Our target was the crp-type helix-turn-helix domain of the anaerobic regulatory protein from Aggregatibacter actinomycetemcomitans: MNAEERLAAFIYNLSQRYSARGFSAREFRLTMTRGDIGNYLGLTVETISRLLGRFQKLGVLSVQGKYITINNMA

We started from this antibody Fv, numbered sequentially along each chain: VH: EVQLVESGGGLVQPGGSLRLSCAASGFTLGDLEMNWVRQAPGKGLEWVGEITPKLLLSTTHYAESVKGRFTISRDDSKNSLYLQMNSLKTEDTAVYYCARGPGPPLIGGGGTEEDVPWGQGTTVTVSS VL: DIVMTQTPLSLSVTPGQPASISCKSSQSLLLASGRNPLNWVLQKPGQSPQRLIYEASNRLSGVPDRFSGSGSGTDFTLKISRVEAEDVGVYYCMQTLTLDTFGQGTKLEIK

A model of the two together, with the target as the first chain:
Amino acid sequence: MNAEERLAAFIYNLSQRYSARGFSAREFRLTMTRGDIGNYLGLTVETISRLLGRFQKLGVLSVQGKYITINNMA
Amino acid sequence: EVQLVESGGGLVQPGGSLRLSCAASGFTLGDLEMNWVRQAPGKGLEWVGEITPKLLLSTTHYAESVKGRFTISRDDSKNSLYLQMNSLKTEDTAVYYCARGPGPPLIGGGGTEEDVPWGQGTTVTVSS
Amino acid sequence: DIVMTQTPLSLSVTPGQPASISCKSSQSLLLASGRNPLNWVLQKPGQSPQRLIYEASNRLSGVPDRFSGSGSGTDFTLKISRVEAEDVGVYYCMQTLTLDTFGQGTKLEIK
């Protein structure tokens, strides 16, 4: 998978794991820094920040502090 | 039943080290975001740092005043949280509490969040 | 970093009278969902802190209904409809949108 696909899959997997536990699948607390996510995915913090910025411009998700809201699941 | 108990405080000289423990009962620490919060004598509450749930890979984050000197960890087998404090300063003198962090948003935004009472805290005194 | 500013810093109230404590954040706490990650915490004399309100307006189990939280965005209020002697202590607001930060505290006393 390319970098964009890896980040999207990571977010989707977390959404599904929260949902399985009875929590919201569309709004969740992601307390990990971009550096934390990058270390996990094997991506630079710059790449993570750029991809999240693009997802927000496309209206797919919103990032507000530690919270992520998924606006449109493709 | 649901309980947090802090321990490991004491008197230490500047530059010294100390390790605080927080034992949890009645719930699983690894399922919740957990915080360390401190209170200097006669002062307000100050957030020290956090450790995220296992679901979020147990990442840690710290207040700028302690970053690089303090380390938070969790031992899931003992259901215990730790604060390793190095290079201690007189400004670190405080009562230290472990506390539950915010829960994940619930479906539909409803429901009542269950409380986890704070423990009694453990006192750290950094003095010559 | 989000700064939380409480007013007043000290409050003296006759028993049975209402009390109101203001908390202002340096940035909006309002999430797209309508949630505000804002908590109210009480520390009674000689005791550990205890949480009263989460997400601006939700009481924790066991908290009397004379406590109510309100507000959104940058302006939040804790109200006590009728102050009782057991309500004395220091009240803190705390935001959890970013790295947690507390207000300075408001000391409530009985006169």

The site on the target spanned helix residues such as L14, Y18, D36 and Y40, the strand and loop stretch from G22 to T33, and a turn from Q64 to Y67. Every structure and outcome here was predicted from a scored model of the interface, and nothing was measured.

## Candidate 1: light-chain 96

We began with light-chain T96D, where the threonine's backbone hydrogen-bonded to target R29. The candidate scored level with the start, which remained the current lead. Aspartate kept the bond, presumably because it required no particular side chain.

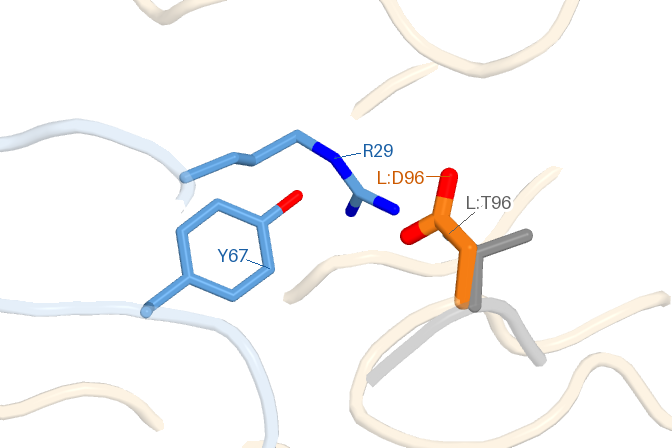
Light-chain T96D beside target R29 and Y67, with the old side chain gray, the new one orange and target residues blue. Each close-up shows one of several predicted models, with close polar atoms joined by dashes; the text counts only contacts that most of the models share.

## Candidate 2: all three heavy-chain loops

Next came heavy-chain E33S, T59D and P105H. E33 had formed a salt bridge with target R29, and T59 had touched target D36. P105 had rested against target E27, F28 and Y67, sharing a backbone hydrogen bond with S24.

This candidate came out far behind in the prediction. No reliable pose emerged. Losing the salt bridge, setting an acid beside target D36 or introducing a bulky histidine could each have contributed.

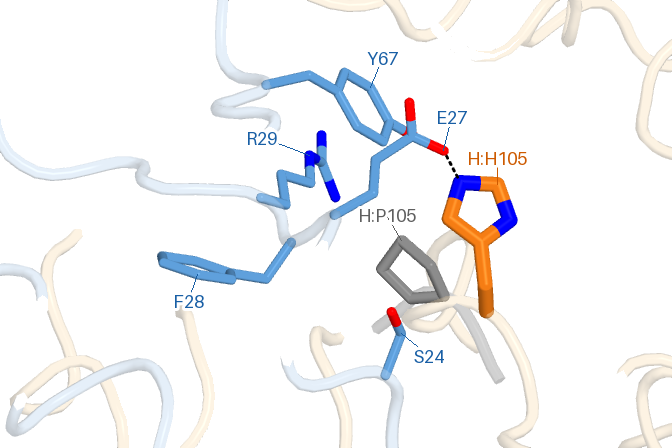
Heavy-chain P105H with target S24, E27, F28, R29 and Y67.

## Candidate 3: light-chain 97

Light-chain L97M replaced a leucine that lay against target G65 and Y67 and bonded backbone to backbone with K66. Predicted affinity was essentially unchanged. Methionine kept that bond and leaned on target Q64 instead, apparently an even trade.

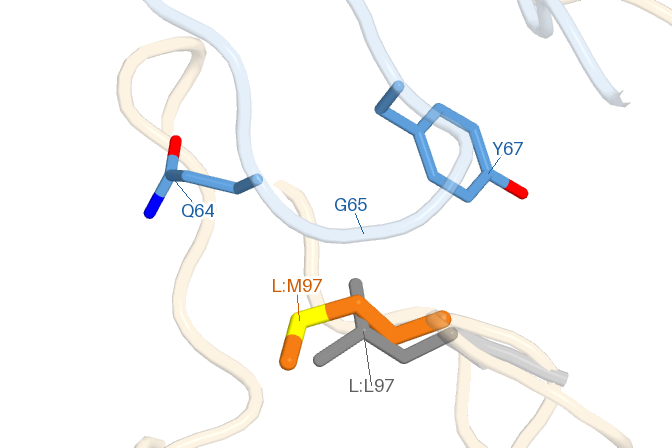
Light-chain L97M with target Q64, G65 and Y67.

## Candidate 4: glycine and two charges

Here light-chain T96D returned alongside heavy-chain L57G and I107R. The leucine had covered target M32 and Y40, and the isoleucine target G22 and F23.

The combination underperformed the current lead in silico. Aspartate kept its backbone bond, and arginine hydrogen-bonded to target S19, but glycine made no lasting contact. Lost hydrophobic packing at heavy-chain 57 was a plausible cause, though never isolated.

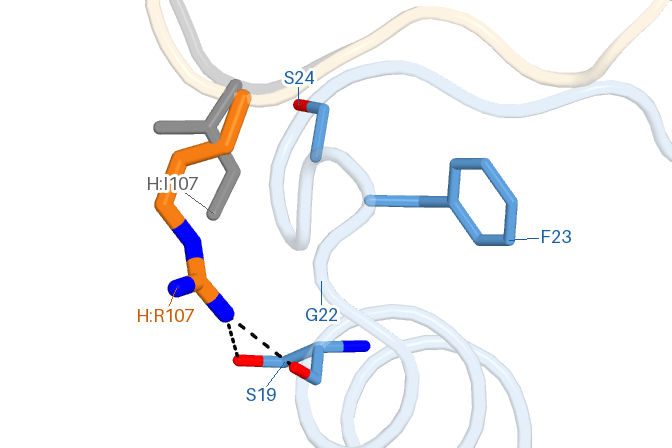
Heavy-chain I107R with target S19, G22, F23 and S24.

## Candidate 5: light-chain 37

Light-chain P37V changed a proline that touched target Y67. It scored slightly below the current lead. Valine still reached that ring, but heavy-chain contacts with target L14 and M32 slipped, so proline's rigidity may have helped seat the antibody.

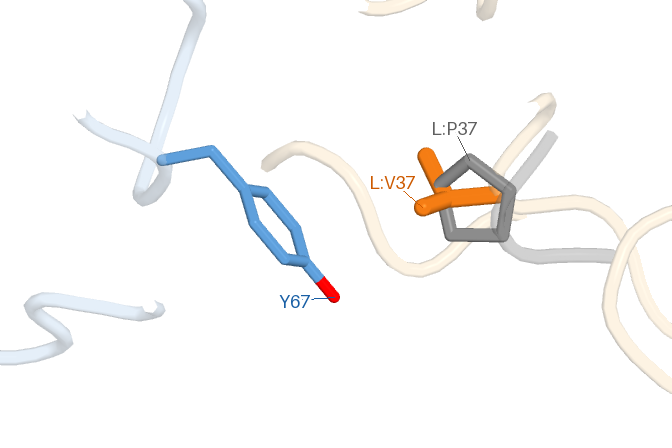
Light-chain P37V beside target Y67.

## Candidate 6: heavy-chain 33

Heavy-chain E33K reversed the charge of the glutamate paired with target R29. By the score, it was far inferior to the current lead. The model found no dependable binding arrangement, probably because attraction to the arginine had become repulsion.

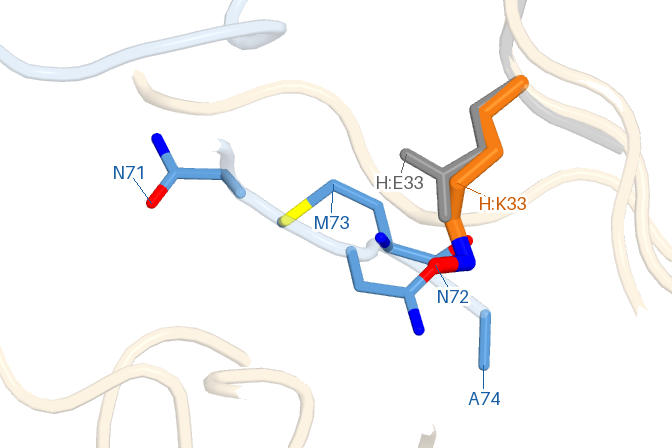
Heavy-chain E33K, with the old binder laid onto the new pose, near target N71, N72, M73 and A74.

## Candidate 7: heavy-chain 105

Heavy-chain P105I replaced the CDR-H3 proline lying against target E27, F28 and Y67. It came out slightly ahead in the prediction and became the current lead. Isoleucine preserved the backbone bond to target S24 and nestled against S24, E27 and Y67. Its branched side chain perhaps fitted that surface a little better.

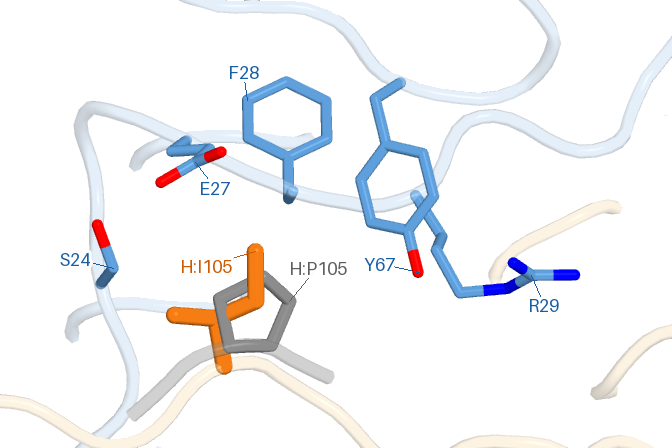
Heavy-chain P105I with target S24, E27, F28, R29 and Y67.

## Candidate 8: three leucines

This candidate combined heavy-chain L55M and L56Q with light-chain L97F. On the target, the first leucine had touched L14, R17 and Y18, the second L14, L30 and M32, and the third Q64, G65 and Y67.

Together the replacements were expected to enhance affinity, and all three entered the current lead. Methionine kept the same neighbors, while phenylalanine lay against target Q64 and G65. Glutamine retained leucine's packing and added hydrogen bonds to target Y18 and T31 and to the backbone of R29 and T31. Satisfying polar groups beside a hydrophobic patch was a likely explanation, but no replacement here was tested alone.

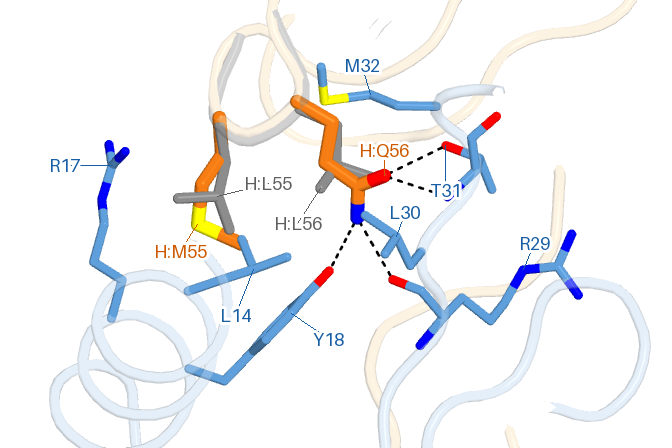
Heavy-chain L56Q and L55M with target L14, R17, Y18 and R29 through M32.

## Candidate 9: along CDR-H3

Heavy-chain G103P, I105P and I107R came together. Glycine had made no stable contact, I105 had touched target E27, F28 and Y67, and I107 had met target G22 and F23.

The prediction was a near tie, so the current lead stayed. Proline 103 remained unengaged, proline 105 kept the backbone bond to target S24, and arginine bonded to the backbone of target S19. Packing on target L14 was lost, so gains and losses may have cancelled.

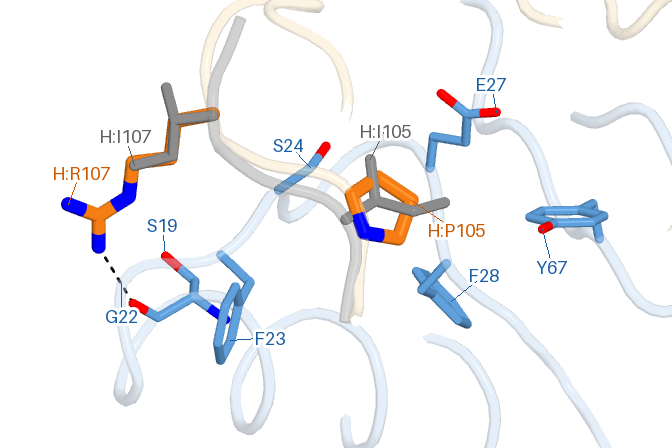
Heavy-chain I105P and I107R with target S19, G22, F23, S24, E27, F28 and Y67.

## Candidate 10: tyrosine at light-chain 96

Light-chain T96Y revisited the threonine whose backbone bonded to target R29. It slightly outperformed the current lead in silico and took its place. Tyrosine showed only that same bond, so the contacts left the gain unexplained.

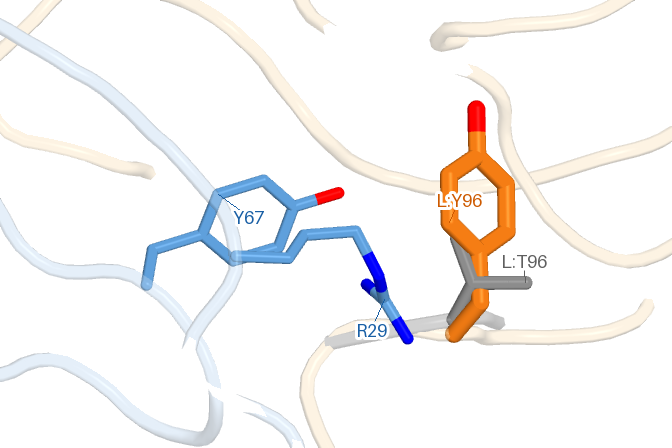
Light-chain T96Y beside target R29 and Y67.

## Candidate 11: CDR-H2 and CDR-H3

Heavy-chain T52G, L106R and I107S followed. On the target, threonine had touched T31, leucine F23, and isoleucine both G22 and F23.

The candidate scored about even with the current lead and was not retained. Glycine only grazed target T31, but neighboring heavy-chain P53 picked up that contact. Arginine and serine both met target F23, and serine bonded to the backbone of G22, suggesting that this loop tolerated polar partners.

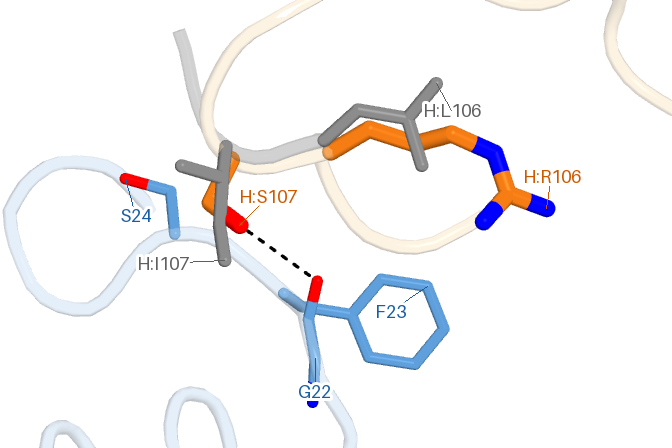
Heavy-chain I107S and L106R with target G22, F23 and S24.

## Candidate 12: glutamine at light-chain 96

Light-chain Y96Q exchanged the ring for an amide at the position bonded to target R29. This was expected to reduce affinity, so tyrosine stayed. The backbone bond survived, but heavy-chain E50 lost its salt bridge to target K66, and light-chain L31 lost contact with target Q64. The effect may therefore have been indirect.

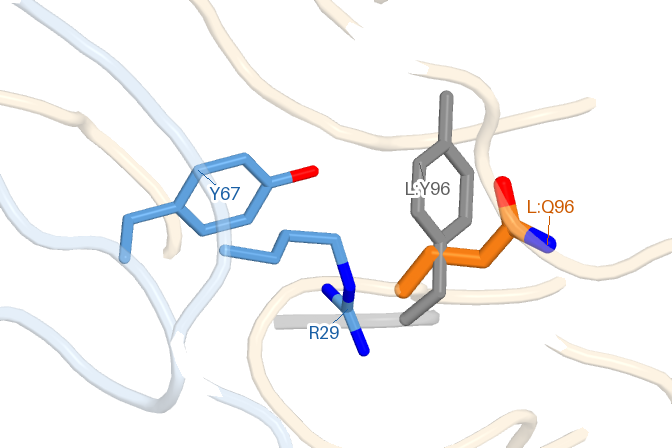
Light-chain Y96Q beside target R29 and Y67.

## Candidate 13: across both chains

Heavy-chain E33V arrived with light-chain L31Y and F97L. Glutamate had paired with target R29 and touched T31, leucine had contacted target Q64 and Y67, and phenylalanine target Q64 and G65.

This set scored far below the current lead. Tyrosine gained hydrogen bonds to target I68 and T69, and leucine 97 preserved phenylalanine's contacts, but valine touched only target T31. The missing salt bridge was the likeliest cause, consistent with the other replacements of heavy-chain E33.

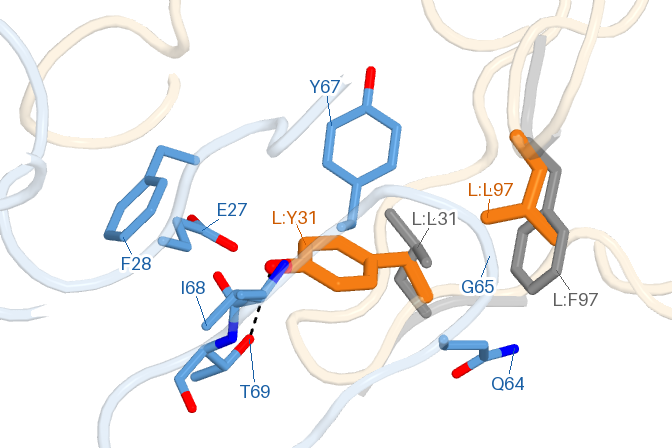
Light-chain L31Y and F97L with target E27, Q64, G65, Y67, I68 and T69.

## Candidate 14: light-chain 98

Light-chain T98E changed a threonine that merely brushed target G65 and K66. The prediction hardly moved, and the current lead stood. Glutamate rested against target G65 without forming a salt bridge to K66, which may be why its charge added little.

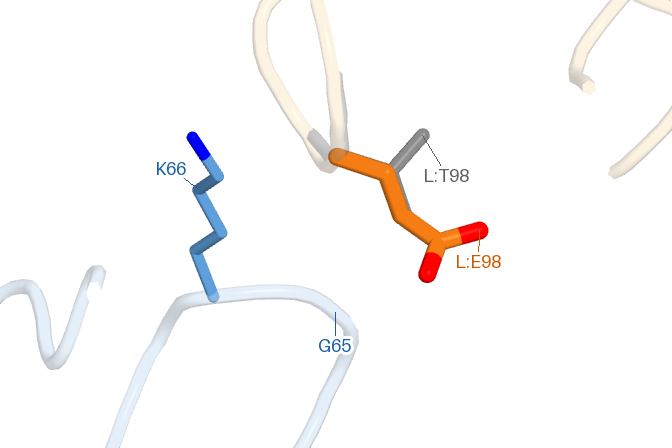
Light-chain T98E with target G65 and K66.

## What this target asked of a binder

Candidate 10 was the best overall, far superior to the start by the score. It carried heavy-chain L55M, L56Q and P105I, with light-chain T96Y and L97F.

Its sequence was: VH: EVQLVESGGGLVQPGGSLRLSCAASGFTLGDLEMNWVRQAPGKGLEWVGEITPKMQLSTTHYAESVKGRFTISRDDSKNSLYLQMNSLKTEDTAVYYCARGPGPILIGGGGTEEDVPWGQGTTVTVSS VL: DIVMTQTPLSLSVTPGQPASISCKSSQSLLLASGRNPLNWVLQKPGQSPQRLIYEASNRLSGVPDRFSGSGSGTDFTLKISRVEAEDVGVYYCMQYFTLDTFGQGTKLEIK

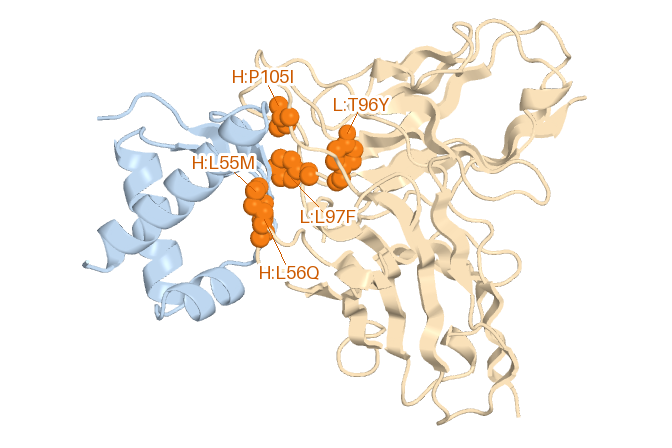
The final complex, with the target pale blue, the binder pale orange and side chains differing from the start as orange spheres.

Above all, the predictions favored glutamate at heavy-chain 33, facing target R29. The best model also paired heavy-chain E50 with target K66, and light-chain R35 with target E27. Around target L14, Y18 and M32, the favored combination was hydrophobic side chains at heavy-chain 55 and 57 flanking a hydrogen-bonding glutamine at 56. Isoleucine at heavy-chain 105 and tyrosine at light-chain 96 each held a slight edge, while heavy-chain 106 and 107 and light-chain 97 and 98 appeared tolerant.

The predictions argued against removing or reversing the charge at heavy-chain 33, against glutamine at light-chain 96, mildly against valine at light-chain 37, and, less certainly, against glycine at heavy-chain 57.